# Reading a minibinder's interface with RpoE

The target is RpoE, the sigma-24 subunit of RNA polymerase from Chitinophaga, possibly just one domain of it: MARHSFDDEKYLQLFISGSEDAFDAIFKRYYEGLLQFAKVLLPYPTDEAEDIVAEMFCTLWHSRRQIAISTTLSAYLYVSVRNRVFDYYRKRKTIFNLSEDVLVETPGEDHQQPDRQLMYKDVTSQIQQLITQLPPQMQLVFKMHRYEGFSYDEIADLLNISVNSVKTHMFRALKILKTAYPILPIC

The starting binder has 65 residues: MISFLKLLQAFASFLNPDSDEEEMDKALDKVDDKIEKYLKQNNITDKKYLRRQLKKFFRAAKKLQ

The site is helical. The target's Phe23, Phe27, Tyr31, Ala54, Phe57, Cys58 and Trp61 offer a largely nonpolar surface, alongside its acidic Glu20, Asp24, Glu32, Asp47, Glu50, Asp51 and Glu55.

Every structure and binding outcome here is computed, and none is measured. Substitutions are always in the binder, and each mutant is compared with its parent, the best design so far.

## 1. Position 38

What does phenylalanine in place of Tyr38 do, where helix 2 rests against target Lys28? Computed binding goes down sharply, and no reliable bound structure emerges. Only a hydroxyl is removed, which suggests that a polar tip on this ring matters.

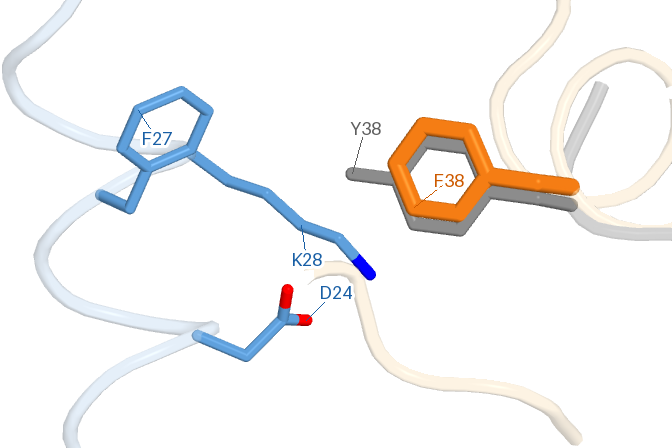
Phenylalanine in place of Tyr38 near target Asp24, Phe27 and Lys28, with the old side chain gray, the new orange and the target's residues blue. In every panel, a dashed line is a polar contact in that particular model; the description keeps to bonds found in a majority of the models.

## 2. Position 41

How about lysine in place of Gln41, a helix 2 residue without steady target contact? The mutant scores below the parent, and its placement is uncertain. The contacts do not explain this, though repulsion from target Lys28 is possible.

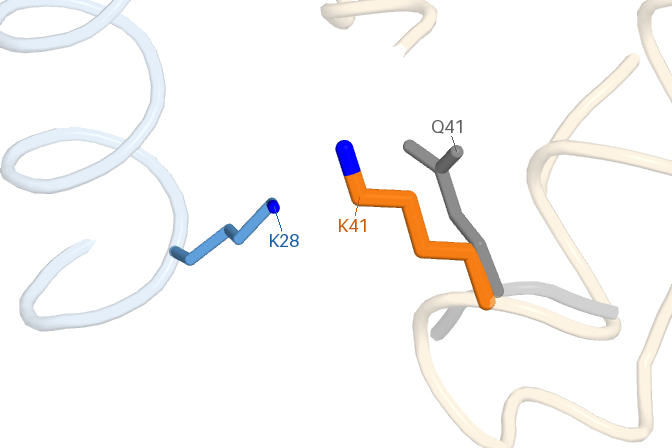
Lysine in place of Gln41, with target Lys28.

## 3. Positions 9, 41 and 64

What follows from valine in place of Gln9, arginine in place of Gln41 and aspartate in place of Leu64? Gln9 grazes target Glu20, Gln41 has no steady partner, and Leu64 lies against target Cys58 and His62.

The predicted loss is large, with no dependable pose. Charging a packing position may be costly, but the substitutions cannot be separated.

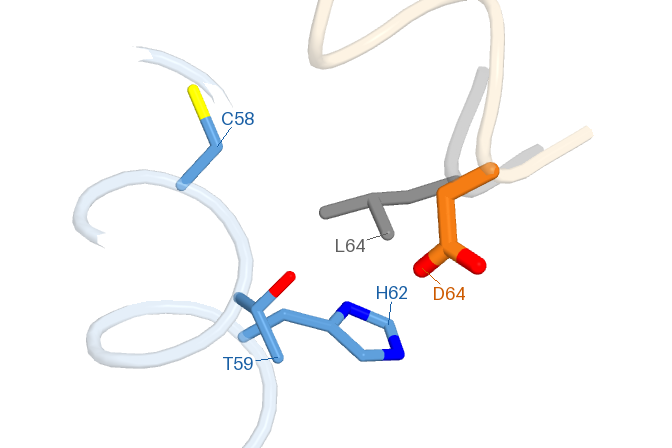
Aspartate in place of Leu64, overlaid on the parent's pose, with target Cys58, Thr59 and His62.

## 4. Positions 5, 41 and 53

What of arginine in place of Leu5, with leucine in place of both Gln41 and Gln53? Leu5 nestles against target Glu20 and Trp61, Gln41 lacks a partner, and Gln53 brushes target Tyr31.

The calculation disfavors this mutant and cannot place it firmly. Arginine may suit the tryptophan's surroundings less well than compact leucine, though any of the three could be responsible.

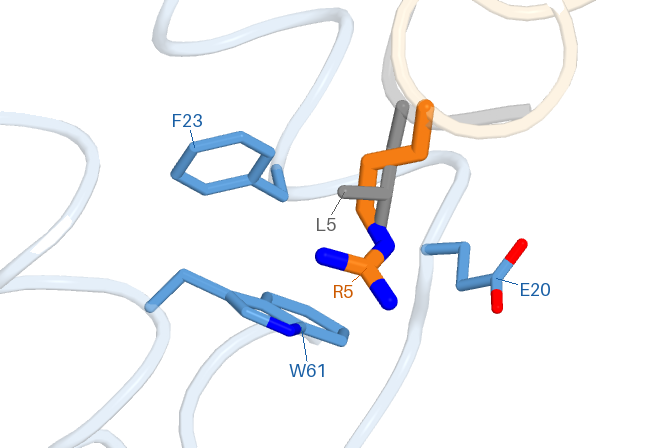
Arginine in place of Leu5, with target Glu20, Phe23 and Trp61.

## 5. Position 4

How does methionine in place of Phe4 fare? This helix 1 residue packs against target Phe27, and its backbone hydrogen-bonds to target Asp24. Computed binding goes down, leaving the pose unsettled. A flexible chain probably matches Phe27 less well than a flat ring.

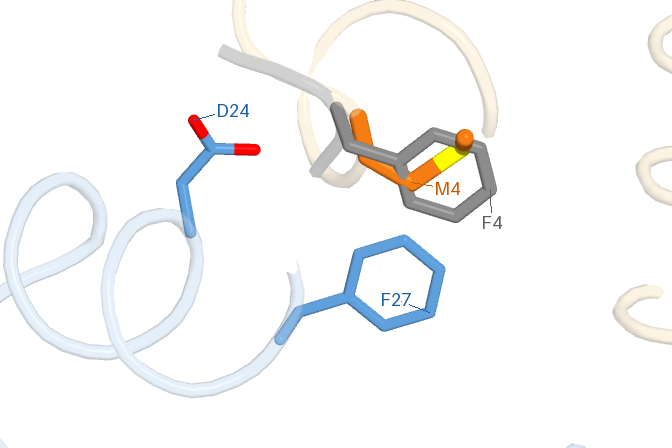
Methionine in place of Phe4, with target Asp24 and Phe27.

## 6. Positions 49, 52 and 57

What happens in helix 3 with phenylalanine in place of Tyr49, valine in place of Arg52 and tryptophan in place of Phe57? Tyr49 leans on target Tyr31, and Arg52 forms a salt bridge with target Glu50. The binder's Phe57 sits among the target's Phe27, Tyr31, Ala54, Phe57 and Cys58.

This mutant scores far below the parent and has no convincing pose. Valine cannot keep the salt bridge, and tryptophan may crowd the pocket.

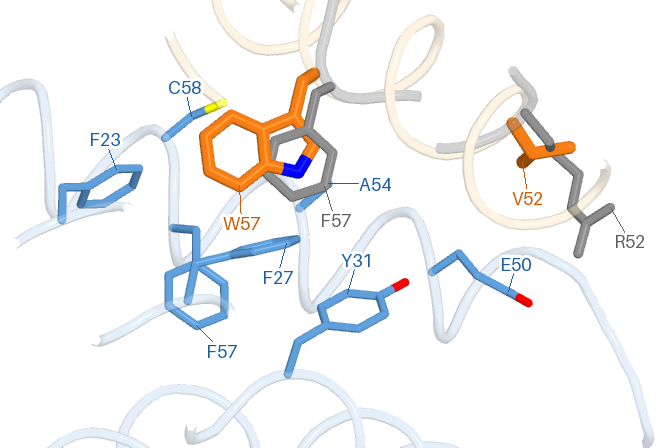
Tryptophan in place of Phe57 and valine in place of Arg52, with target Phe23, Phe27, Tyr31, Glu50, Ala54, Phe57 and Cys58.

## 7. Position 44

What comes of leucine in place of Ile44, a loop residue with no steady target contact? It brings a predicted gain, and this mutant becomes the parent. Leucine finds no partner either, so the contacts give no explanation. It may help the loop settle between helices 2 and 3.

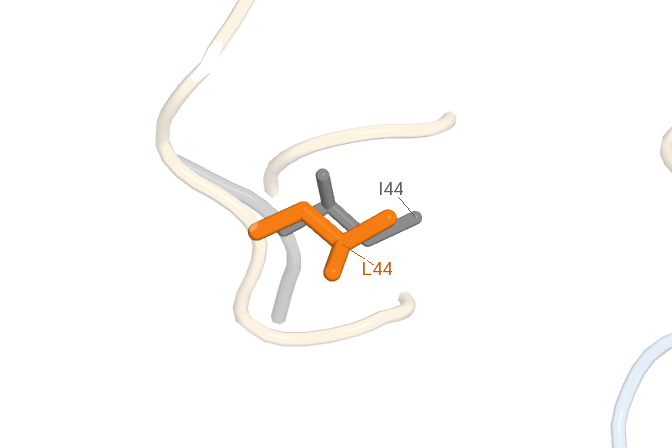
Leucine in place of Ile44, with no target residue close enough to draw.

## 8. Positions 42, 61 and 64

How do serine in place of Asn42, glycine in place of Ala61 and threonine in place of Leu64 combine? Asn42 hydrogen-bonds to target Lys28, Ala61 skims target Cys58, and Leu64 covers target Cys58 and His62.

The mutant is far inferior by the score, with no trustworthy placement. All three side chains shrink, plausibly losing reach, and glycine may also loosen helix 3.

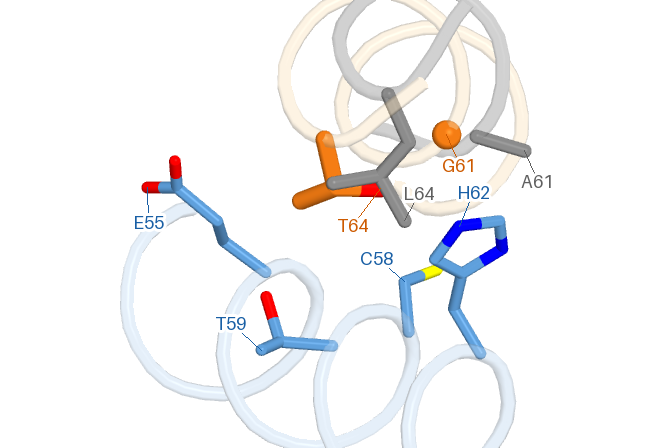
Threonine in place of Leu64 and glycine in place of Ala61, with target Glu55, Cys58, Thr59 and His62.

## 9. Position 38

What does phenylalanine in place of Tyr38 do in this parent, where the tyrosine only grazes target Phe27 and Lys28? Computed binding again goes down steeply, without a reliable pose. Such light contact cannot explain the drop, so the hydroxyl might instead support the binder's own structure.

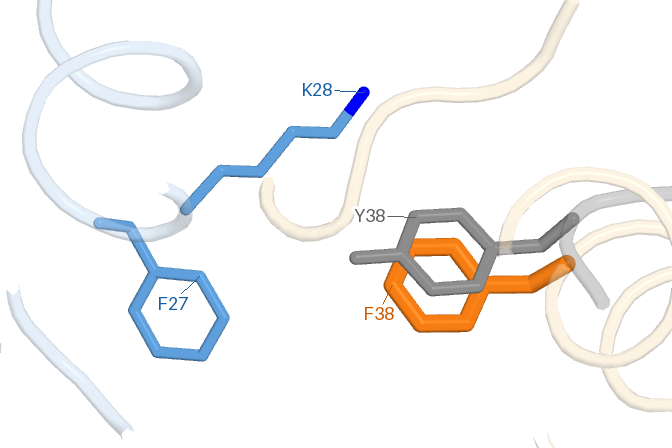
Phenylalanine in place of Tyr38, with target Phe27 and Lys28.

## 10. Positions 3, 57 and 60

What about valine in place of Ser3, methionine in place of Phe57 and leucine in place of Ala60? Ser3 adjoins target Asp24, the binder's Phe57 fills the aromatic pocket, and Ala60 fits against target Ala54, Glu55 and Cys58.

The calculation strongly disfavors the trio, and its position is unresolved. Losing the ring while enlarging the alanine may spoil the close fit of helix 3, and valine could contribute too.

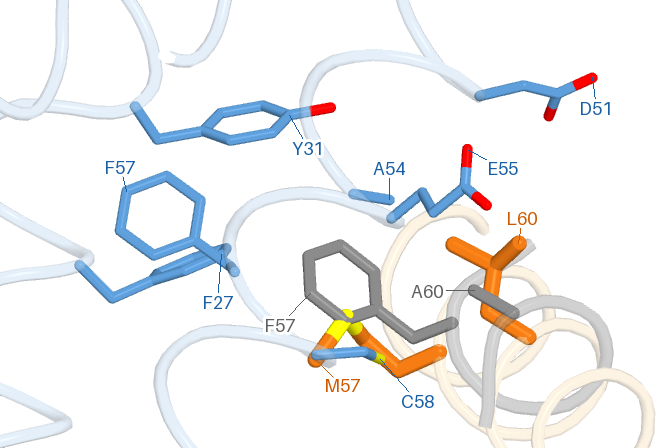
Methionine in place of Phe57 and leucine in place of Ala60, with target Phe27, Tyr31, Asp51, Ala54, Glu55, Phe57 and Cys58.

## 11. Position 3

What is the effect of phenylalanine in place of Ser3, which meets target Asp24 just before helix 1? The predicted loss is large, and no firm pose appears. This acidic spot probably prefers a small polar neighbor to a nonpolar one.

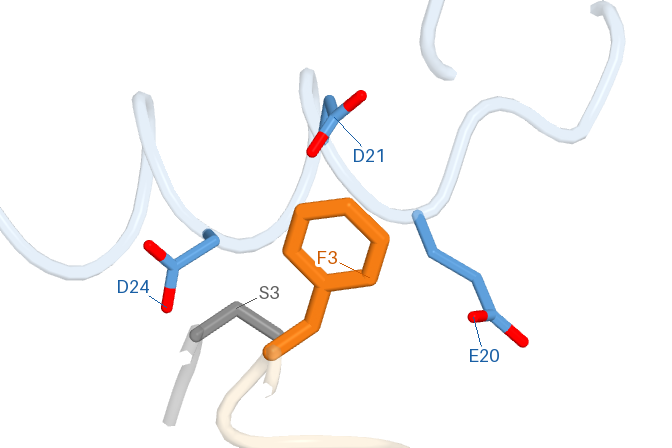
Phenylalanine in place of Ser3, with target Glu20, Asp21 and Asp24.

## 12. Position 4

How does tryptophan in place of Phe4 sit with that residue's target partners, Phe27 and Asp24? It scores below the parent, its placement in doubt. Aromatic character alone seems insufficient, perhaps because the larger ring displaces the backbone from Asp24.

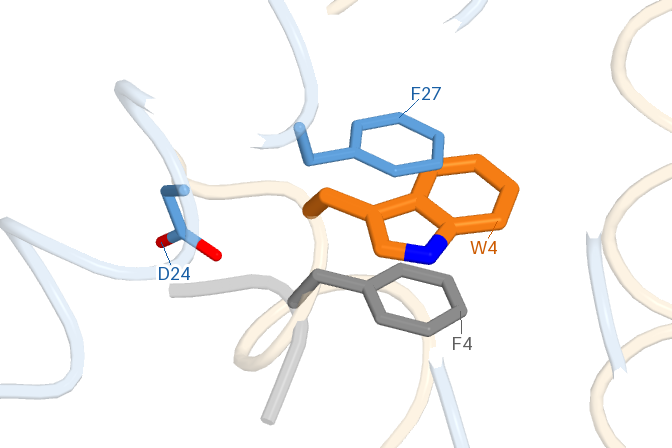
Tryptophan in place of Phe4, with target Asp24 and Phe27.

## 13. Positions 4, 6 and 56

What results from leucine in place of Phe4, isoleucine in place of Lys6 and glycine in place of Lys56? Phe4 engages target Asp24 and Phe27, and Lys6 pairs with target Glu20. Lys56 bridges to target Asp51 and lies along target Glu50.

The mutant is inferior by the score. Leu4 keeps both contacts, but Ile6 has no steady partner and Gly56 merely brushes target Asp51 and Ala54. The binder's Phe57 also loses target Tyr31 and Ala54.

In exchange, the binder's Tyr38 hydrogen-bonds to target Asp24, its Asn42 packs against target Lys28, and its Arg59 pairs with target Asp51. These apparently cannot offset two lost salt bridges and poorer packing.

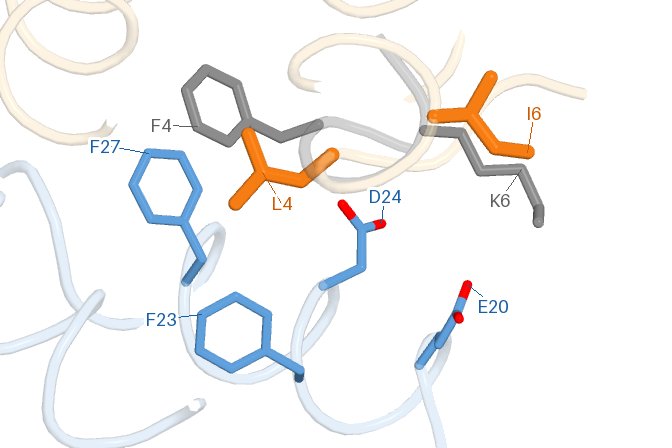
Leucine in place of Phe4 and isoleucine in place of Lys6, with target Glu20, Phe23, Asp24 and Phe27.

## 14. Positions 5, 57 and 60

What do tyrosine in place of Leu5, leucine in place of Phe57 and methionine in place of Ala60 bring? Leu5 touches target Glu20, Phe23 and Trp61, while the other two flank target Ala54 and Cys58.

Computed binding goes far down, with no credible pose. All three remain largely hydrophobic, so shape is the likelier problem.

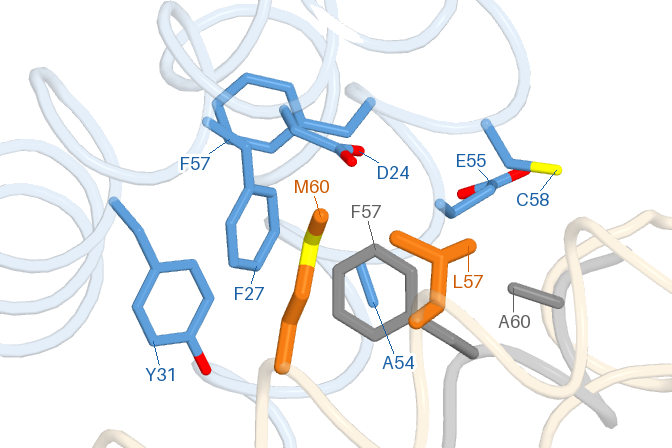
Leucine in place of Phe57 and methionine in place of Ala60, with target Asp24, Phe27, Tyr31, Ala54, Glu55, Phe57 and Cys58.

## 15. Positions 28, 49 and 53

What about asparagine in place of Leu28, arginine in place of Tyr49 and isoleucine in place of Gln53? Leu28, in helix 2, has no steady target contact. Tyr49 now only skims target Tyr31, Glu32, Leu35 and Glu50, and Gln53 rests on target Tyr31.

The mutant scores far above the parent and replaces it. Arg49 forms a salt bridge with target Glu32, Ile53 keeps the Tyr31 contact, and the binder's Lys56 adds packing against target Asp51. Asn28 remains without a partner. A new charge pair and a more hydrophobic neighbor for the ring are plausible causes, though neither is tested alone.

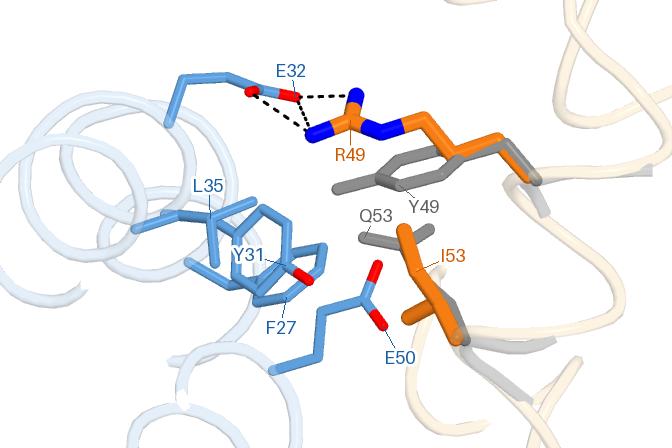
Arginine in place of Tyr49 and isoleucine in place of Gln53, with target Phe27, Tyr31, Glu32, Leu35 and Glu50.

## 16. Position 4

How is aspartate in place of Phe4 received, where the ring meets target Phe27 and the backbone binds target Asp24? The calculation heavily disfavors it and finds no secure placement. Aspartate probably both forfeits the packing and repels Asp24.

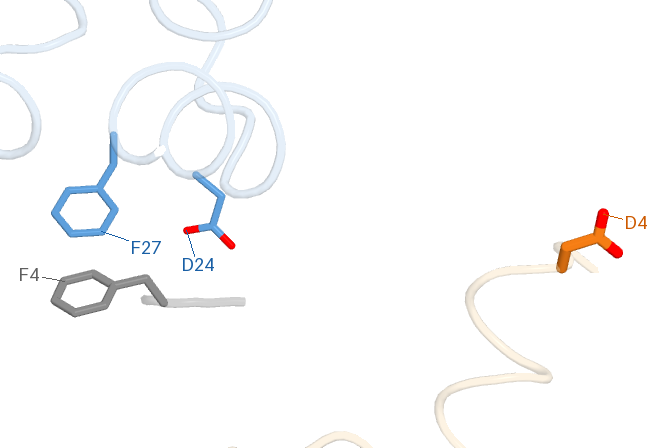
Aspartate in place of Phe4, overlaid on the parent's pose, with target Asp24 and Phe27.

## 17. Positions 5, 38 and 42

What follows from valine in place of Leu5, with serine in place of both Tyr38 and Asn42? Leu5 packs against target Glu20, Phe23 and Trp61, its backbone bonding to target Asp24. Tyr38 grazes target Phe27 and Lys28, and Asn42 hydrogen-bonds to that lysine.

A large predicted loss results. Val5 keeps the packing but loses the backbone bond, and neither serine holds a steady contact. The serines seem too short to keep helix 2 engaged.

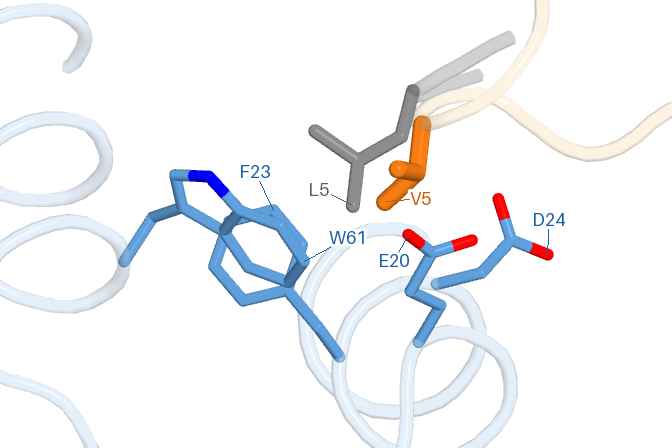
Valine in place of Leu5, with target Glu20, Phe23, Asp24 and Trp61.

## 18. Positions 4, 5 and 57

What of leucine in place of both Phe4 and Phe57, with glutamate in place of Leu5? Both rings touch target Phe27, the second also reaching the target's Ala54, Phe57 and Cys58. Leu5 sits by target Glu20, Phe23, Asp24 and Trp61.

The mutant is far inferior by the score and cannot be placed reliably. Removing two rings while adding an acid beside target acids may undermine both helices' contacts.

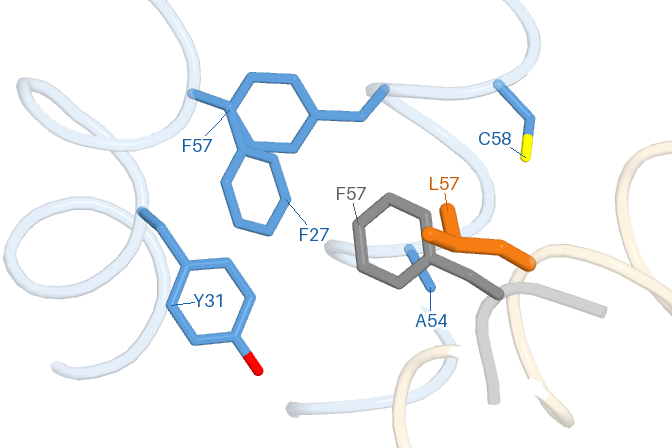
Leucine in place of Phe57, with target Phe27, Tyr31, Ala54, Phe57 and Cys58.

## What this target wants

The best design is mutant 15, which carries Asn28, Leu44, Arg49 and Ile53, scores far above the start and has a confidently predicted interface: MISFLKLLQAFASFLNPDSDEEEMDKANDKVDDKIEKYLKQNNLTDKKRLRRILKKFFRAAKKLQ

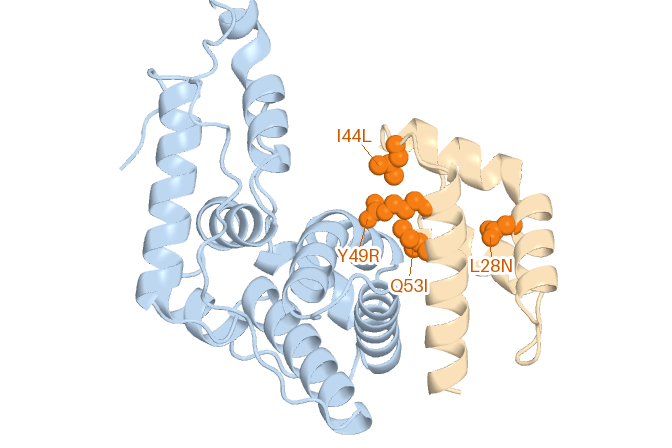
The final complex, with the target pale blue, the binder pale orange and side chains that differ from the start as orange spheres.

The predictions favor a closely fitted nonpolar center. The binder's Phe4 and Phe57 meet target Phe27, Leu5 meets target Phe23 and Trp61, and Ile53 meets target Tyr31. Small Ala60 and hydrophobic Leu64 lie against target Cys58.

Around that center, they favor positive charges facing the target's acids. The binder's Lys6, Arg49, Arg52 and Lys63 pair with target Glu20, Glu32, Glu50 and Glu55 respectively, and its Lys56 with target Asp47 and Asp51. The binder's Ser3 and the backbone of its residues 4 and 5 hydrogen-bond to target Asp24, while its Asn42 bonds to target Lys28. Tyrosine at 38 and leucine at 44 are preferred despite little direct contact.

Single substitutions argue against bulk at 3, methionine, tryptophan or aspartate at 4, phenylalanine at 38 and lysine at 41. With less certainty, since the evidence comes from combined substitutions, the predictions also discourage resizing or charging the nonpolar center and removing the salt bridges around it.